Side-chain swaps in a minibinder against a Rhodospirillales PAS domain

A helical proline, flanked by nonpolar side chains and ringed by charged ones, marks the site on this PAS domain-containing protein from Rhodospirillales. Every structure and binding outcome here is computed, and none is measured.

Target sequence: MPVGHGISPPMSFGIFFDSIQSEALRVLAAQWAAVRGDRRMPAFRDIDPVGIGRHLRYVWAWKYDRAADGFTGRLAGEEIDRAFGKSLRGAKMAEFYTPDVYAIVFPRHRRVVTEPAFFHGTGMVFARMGYTMGGERIAMPLSEDGSAGDGILGGTYYTALPQATDDRPPGLDFTREQVAFFPLDPA

Starting binder, 69 residues: MRRLRRSERFNERMIRMIRRFAEKYGESTDELERIIERFLDKYGDDDDDDDDDYDDIFAILKFYVLQKR

Predicted structure:
Amino acid sequence: MPVGHGISPPMSFGIFFDSIQSEALRVLAAQWAAVRGDRRMPAFRDIDPVGIGRHLRYVWAWKYDRAADGFTGRLAGEEIDRAFGKSLRGAKMAEFYTPDVYAIVFPRHRRVVTEPAFFHGTGMVFARMGYTMGGERIAMPLSEDGSAGDGILGGTYYTALPQATDDRPPGLDFTREQVAFFPLDPA
Amino acid sequence: MRRLRRSERFNERMIRMIRRFAEKYGESTDELERIIERFLDKYGDDDDDDDDDYDDIFAILKFYVLQKR
């Protein structure tokens, strides 16, 4: 093949990392990048929670069963558990979310592990108990063997919306969300 | 400059947390203490807010024990 094979690491990494607005999620992504080495993706066991520190409260992780084409929850930080009112550990994603939410989020998680790709989203609105928050979310693929995606390391950072009305329906609202996928491999 | 020993750096809540994690997950208390020491070395002793450190340390230990499973 022509000279193009020697091109530097995908520009999509830089574009993804630069898209992240919240400090918590920048720290999370930096940890992913730091432990990856020269592999496509780090393994879940490589993630150093001390490197994420206090921002672990915003972190969540899923395990991907490629044969079943499904996700099982591995862990979530306190702020994630508080937002959902339940723990995702051990839960099947298809049962954890309502069907309407699952129809939106499952294809996104699947793309992260199968392409593989980073996910970045902003503008998700979470309304619960008369309280409205905006959200930023990232998802990054994981792999034990460095080749096939077998999990997701992600995070969600919620911010209070002081001018937001409390008359919104409870739950997640994706209608104003802006999302992007960033391939790990060059196009 | 004097550095605190592991037992001098941990308050009673931390000691109980370490013990509970070690019992629940079958982990070495020495290993859990070393992880907490890395946290304290990195993020420090710069204030008196033990409650914030407790929650952060809990999250770190939870991540550590669950990522191995």

The binder's third helix lays Ile60, Phe63 and Leu66 across a patch that includes target Phe44, Ile47, Pro49, Leu56 and Leu75, while its Gln67 hydrogen-bonds to the backbone of target Phe44, Arg45 and Ile47. From the second helix, Arg38 pairs with target Asp48, and Tyr43 bonds to the backbone of target Val50. All swaps are in the binder, and each variant is built on and compared with the baseline, the best design so far.

The first variant has methionine in place of Phe63 and glutamate in place of Arg69, and its predicted interface is about as good as the baseline's. Methionine keeps the ring's contacts except for target Leu56. Glu69 gains a salt bridge to target Arg89, while binder Gln67 loses one backbone bond. Gains and losses may cancel.

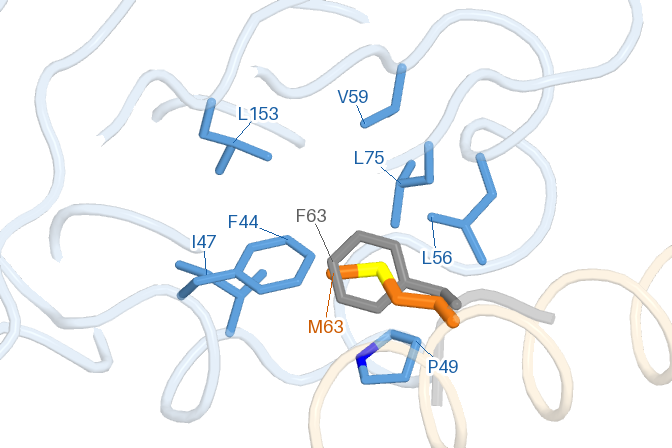
Methionine in place of Phe63 near target Phe44, Ile47, Pro49 and Leu75, with the old side chain gray, the new one orange and target residues blue. In every panel, a dashed line is a polar contact in that particular model; the description keeps to bonds found in a majority of the models.

In silico, tryptophan in place of Phe39 and valine in place of Ile60 should leave affinity much the same. The shorter valine gives up target Val50 but keeps Pro49 and Leu56. Tryptophan reaches target Arg54, which also picks up bonds from binder Tyr43 and Asp53, perhaps compensating.

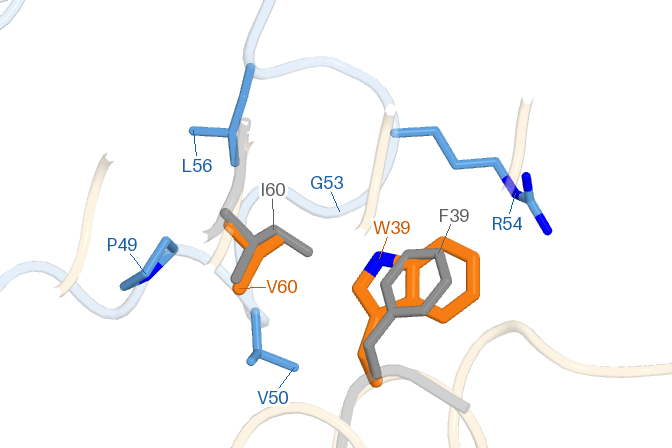
Valine in place of Ile60 and tryptophan in place of Phe39, with target Pro49, Val50, Arg54 and Leu56.

When isoleucine is introduced in place of Arg38 and methionine in place of Ile60, predicted binding is greatly weakened. Methionine retains all three packing partners, but isoleucine cannot pair with target Asp48 and only grazes Val50. The lost salt bridge is the likelier cause, and new contacts with target Gly53 and Arg54 do not make up for it.

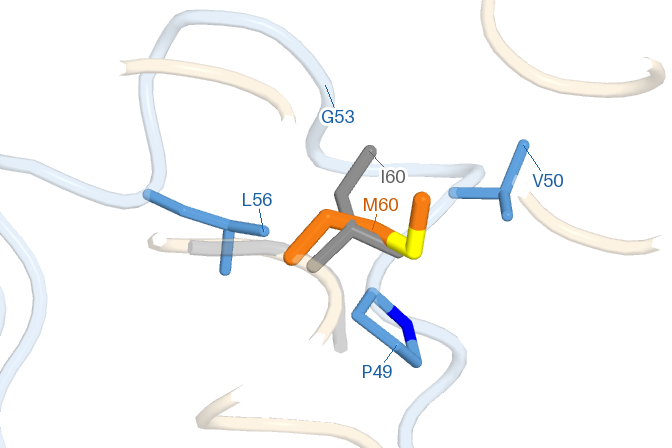
Methionine in place of Ile60, with target Pro49, Val50, Gly53 and Leu56.

With tyrosine in place of Asn11, tyrosine in place of Phe39 and glutamate in place of Asp46, computed affinity stands above the baseline's. Positions 11 and 46 make no lasting target contact before or after, and either ring at 39 merely brushes target Val50, so the contacts do not explain the gain. All three swaps enter the baseline.

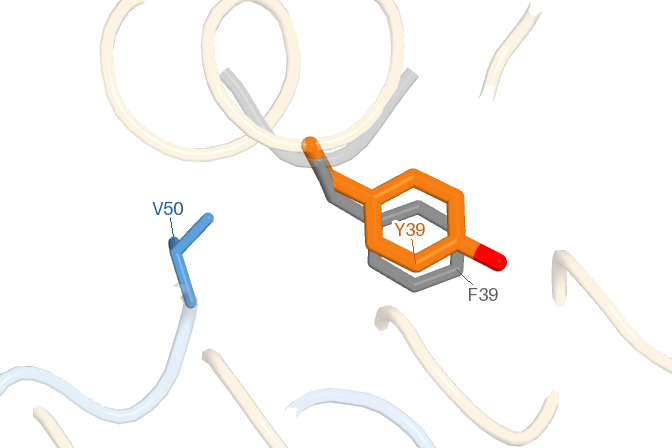
Tyrosine in place of Phe39, beside target Val50.

The next variant has phenylalanine in place of both Lys42 and Tyr43, and tyrosine in place of Gln67. Its predicted interface is far worse, and it cannot be placed reliably on the target. Lys42 had little contact to lose, but the swaps remove the Tyr43 hydroxyl and the Gln67 amide, so forfeited bonds to the target backbone are a plausible cause.

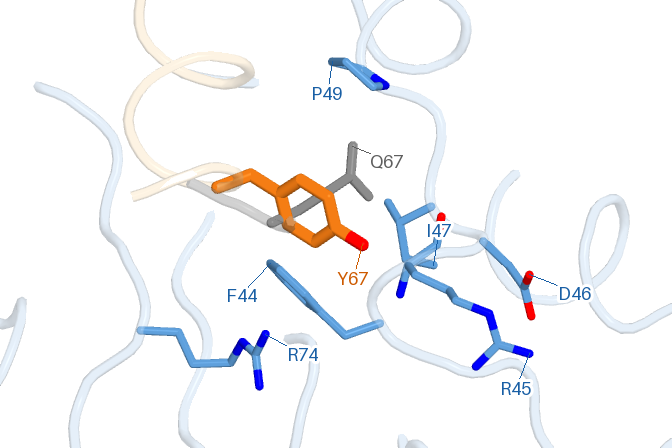
Tyrosine in place of Gln67, with target Phe44, Arg45 and Ile47.

Modelling suggests that aspartate in place of Arg38, tyrosine in place of Gln67 and methionine in place of Arg69 should sharply lower affinity. Again no dependable binding position emerges. Aspartate would confront target Asp48 with a like charge, and a bulky ring is unlikely to reproduce glutamine's three backbone bonds. Arg69 only skims the target and probably matters less.

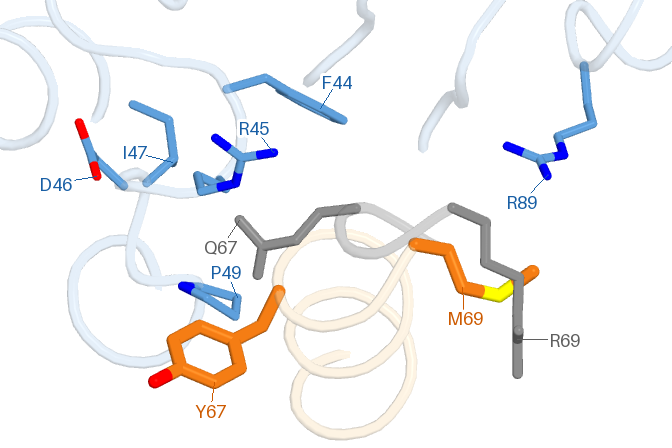
Tyrosine in place of Gln67 and methionine in place of Arg69, laid onto the earlier design's pose, with target Phe44, Arg45, Ile47 and Arg89.

Introducing valine in place of Ile35, tyrosine in place of Phe63 and methionine in place of Leu66 weakens predicted binding considerably. Position 35 remains at the fringe of target Val50, while Tyr63 loses target Phe44 and Met66 loses target Leu75. A hydroxyl may sit poorly in this nonpolar patch, although its effect cannot be separated from the methionine's.

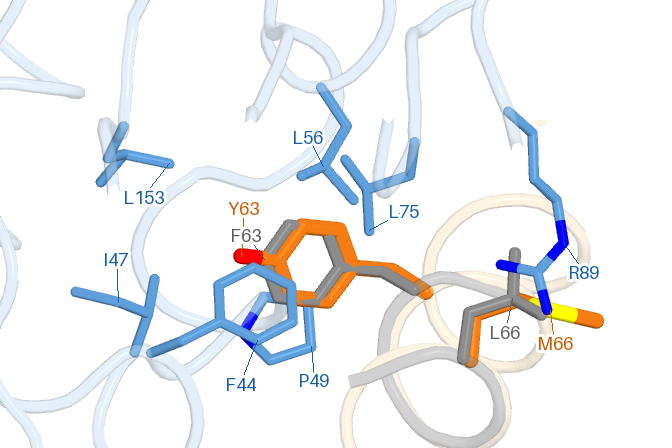
Tyrosine in place of Phe63 and methionine in place of Leu66, with target Phe44, Pro49, Leu75 and Arg89.

Expected affinity with methionine in place of Lys42 and glutamate in place of Gln67 stands far below the baseline's. Met42 adds packing against target Val50. Glu67 still rests on target Phe44 and Arg45, but all three backbone bonds vanish. Glutamate has glutamine's shape without its hydrogen-bond donor, which suggests that the amide itself is needed.

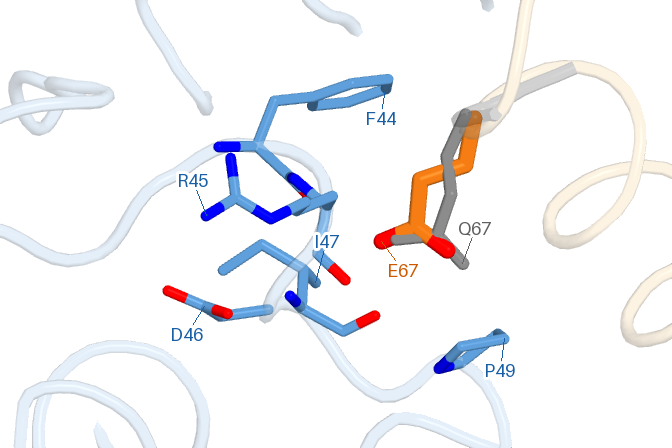
Glutamate in place of Gln67, with target Phe44, Arg45 and Ile47.

For isoleucine in place of Arg38, tyrosine in place of Phe63 and methionine in place of Leu66, the computed interface is much poorer than the baseline's. The arrangement on the target is too uncertain to read contacts from. Removing the bridge to target Asp48 while disturbing the packing around target Leu75 probably undermines both contacting helices.

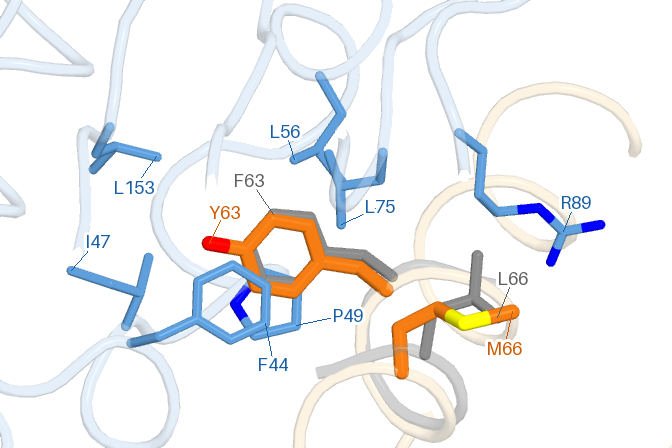
Tyrosine in place of Phe63 and methionine in place of Leu66, with target Phe44, Ile47, Leu56 and Leu75.

In silico, alanine in place of Arg38, leucine in place of Tyr39 and glutamine in place of Leu66 should reduce affinity steeply. Gln66 keeps target Leu75 and Arg89, and Leu39 and Lys42 now pack against target Val50. Ala38, however, loses its hold on the target, and binder Tyr43 leaves target Gly53. Extra packing apparently cannot replace the arginine.

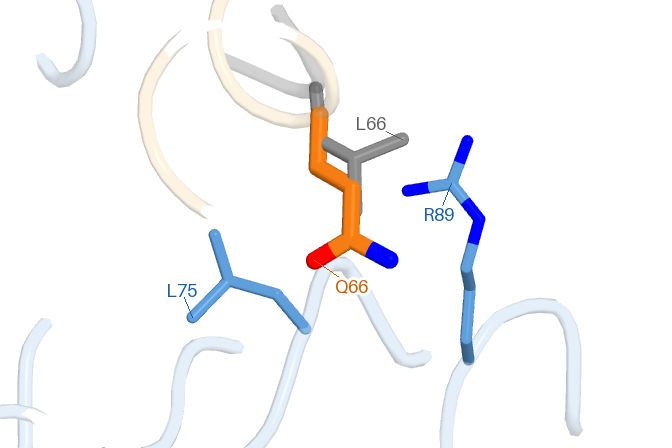
Glutamine in place of Leu66, with target Leu75 and Arg89.

When alanine goes in place of Ile35 and methionine in place of Arg38, modelled binding is much weakened. Neither new residue stays in touch with the target, and binder Tyr43 loses its backbone bond, although binder Ala59 and Tyr64 gain packing. Methionine is long but uncharged, so arginine's charge may be what holds the second helix down.

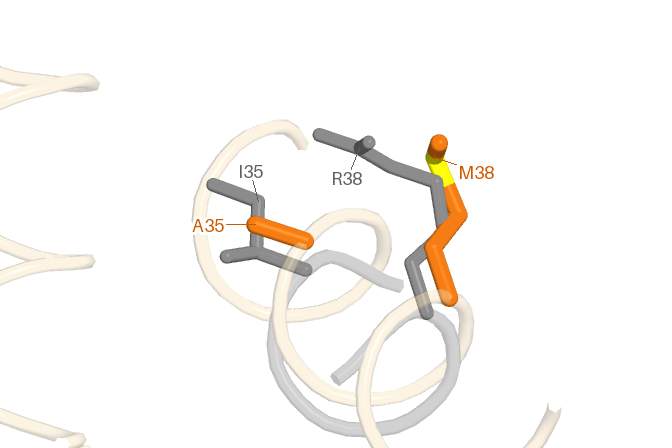
Methionine in place of Arg38 and alanine in place of Ile35, with the old binder laid onto the new pose and no target residue near enough to draw.

With histidine in place of Asp56 and leucine in place of Phe63, predicted affinity stands below the baseline's. Histidine trades the salt bridge to target Arg57 for a hydrogen bond. Leucine misses target Ile47 and Leu56, and binder Leu66 slips off target Leu75. Leucine may lack the reach of phenylalanine or methionine.

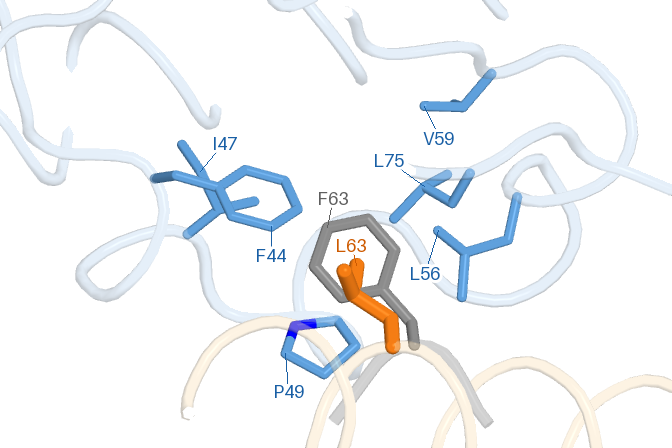
Leucine in place of Phe63, with target Phe44, Ile47, Pro49, Leu56 and Leu75.

Another variant carries asparagine in place of Lys42, histidine in place of Phe63 and methionine in place of Leu66. Its predicted interface is far worse, with no trustworthy placement. A polar ring would be poorly matched to the five nonpolar target residues around Phe63, though the other swaps may contribute.

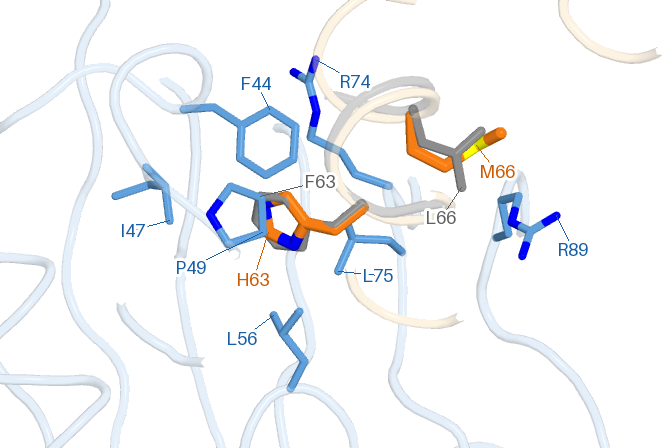
Histidine in place of Phe63 and methionine in place of Leu66, with target Phe44, Pro49, Leu75 and Arg89.

By computation, asparagine in place of Asp56 and arginine in place of Lys62 should raise affinity. Asn56 gives up the bridge to target Arg57 but stays against target Arg54. Where lysine had no lasting contact, Arg62 bonds to the backbone of target Ala76, and binder Ala59 now packs on target Leu56. These additions may outweigh the lost bridge, though neither swap is tested alone. Both join the baseline.

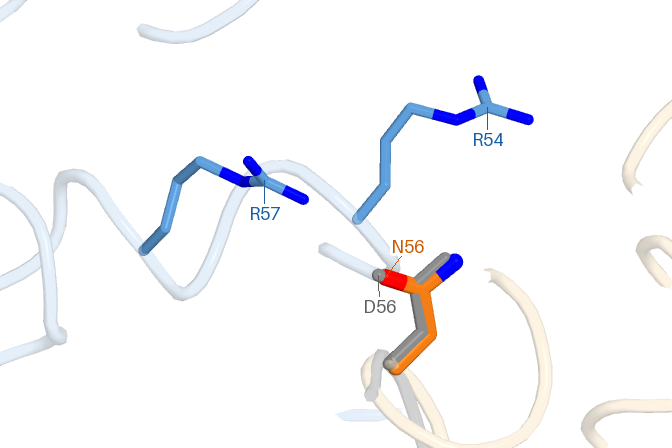
Asparagine in place of Asp56, with target Arg54 and Arg57.

When leucine is put in place of Ile35 and threonine in place of Leu66, predicted binding is essentially unchanged. Position 35 still just grazes target Val50. Threonine keeps target Leu75 and exchanges Arg89 for Phe44 and Arg74, a gain perhaps offset by binder Arg62 lying near the like-charged target Arg89.

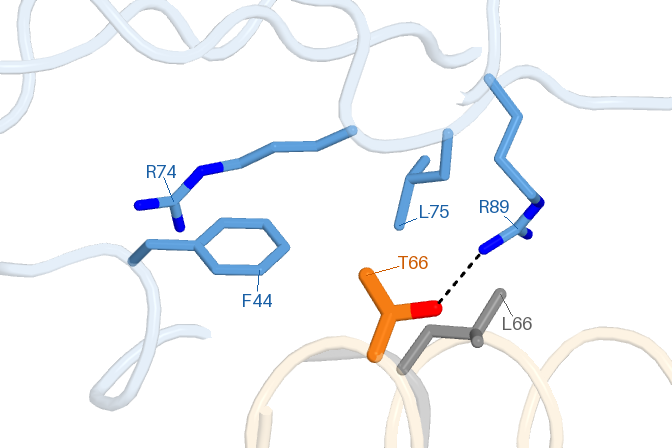
Threonine in place of Leu66, with target Phe44, Arg74, Leu75 and Arg89.

Computed affinity with valine in place of both Met14 and Ile36, and threonine in place of Leu66, stands level with the baseline's. Neither valine position engages the target before or after. Threonine repeats its previous contacts, suggesting that a smaller side chain serves at 66.

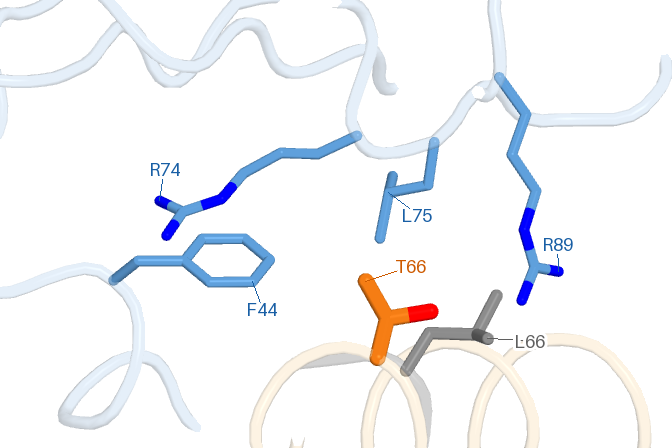
Threonine in place of Leu66, beside target Phe44, Arg74, Leu75 and Arg89.

The best design overall carries Tyr11, Tyr39, Glu46, Asn56 and Arg62, and is predicted to bind better than the start. In its confidently modelled interface, the binder's loop residues Glu46 and Asp48 also form salt bridges with target Arg54.

Final binder: MRRLRRSERFYERMIRMIRRFAEKYGESTDELERIIERYLDKYGDEDDDDDDDYDNIFAILRFYVLQKR

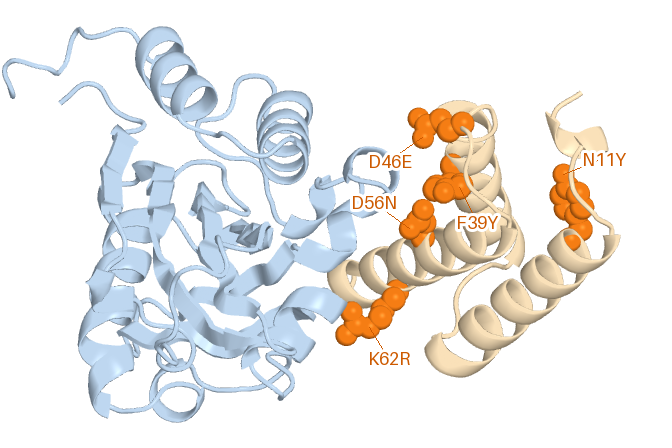
The final complex, with the target pale blue, the binder pale orange and side chains that differ from the start as orange spheres.

The predictions favor a binder that covers the nonpolar patch around target Pro49 and secures its edges with polar bonds. They favor arginine at 38 for target Asp48, glutamine at 67 and tyrosine at 43 for the target backbone, and a large nonpolar residue at 63, where phenylalanine or possibly methionine serves. Isoleucine or valine suits 60, and leucine or threonine suits 66. Arginine at 62 with asparagine at 56 is favored as a pair. Although always tested alongside other swaps, the changes to avoid appear to be losing the positive charge at 38 or the amide at 67, a polar ring or leucine at 63, and perhaps methionine at 66.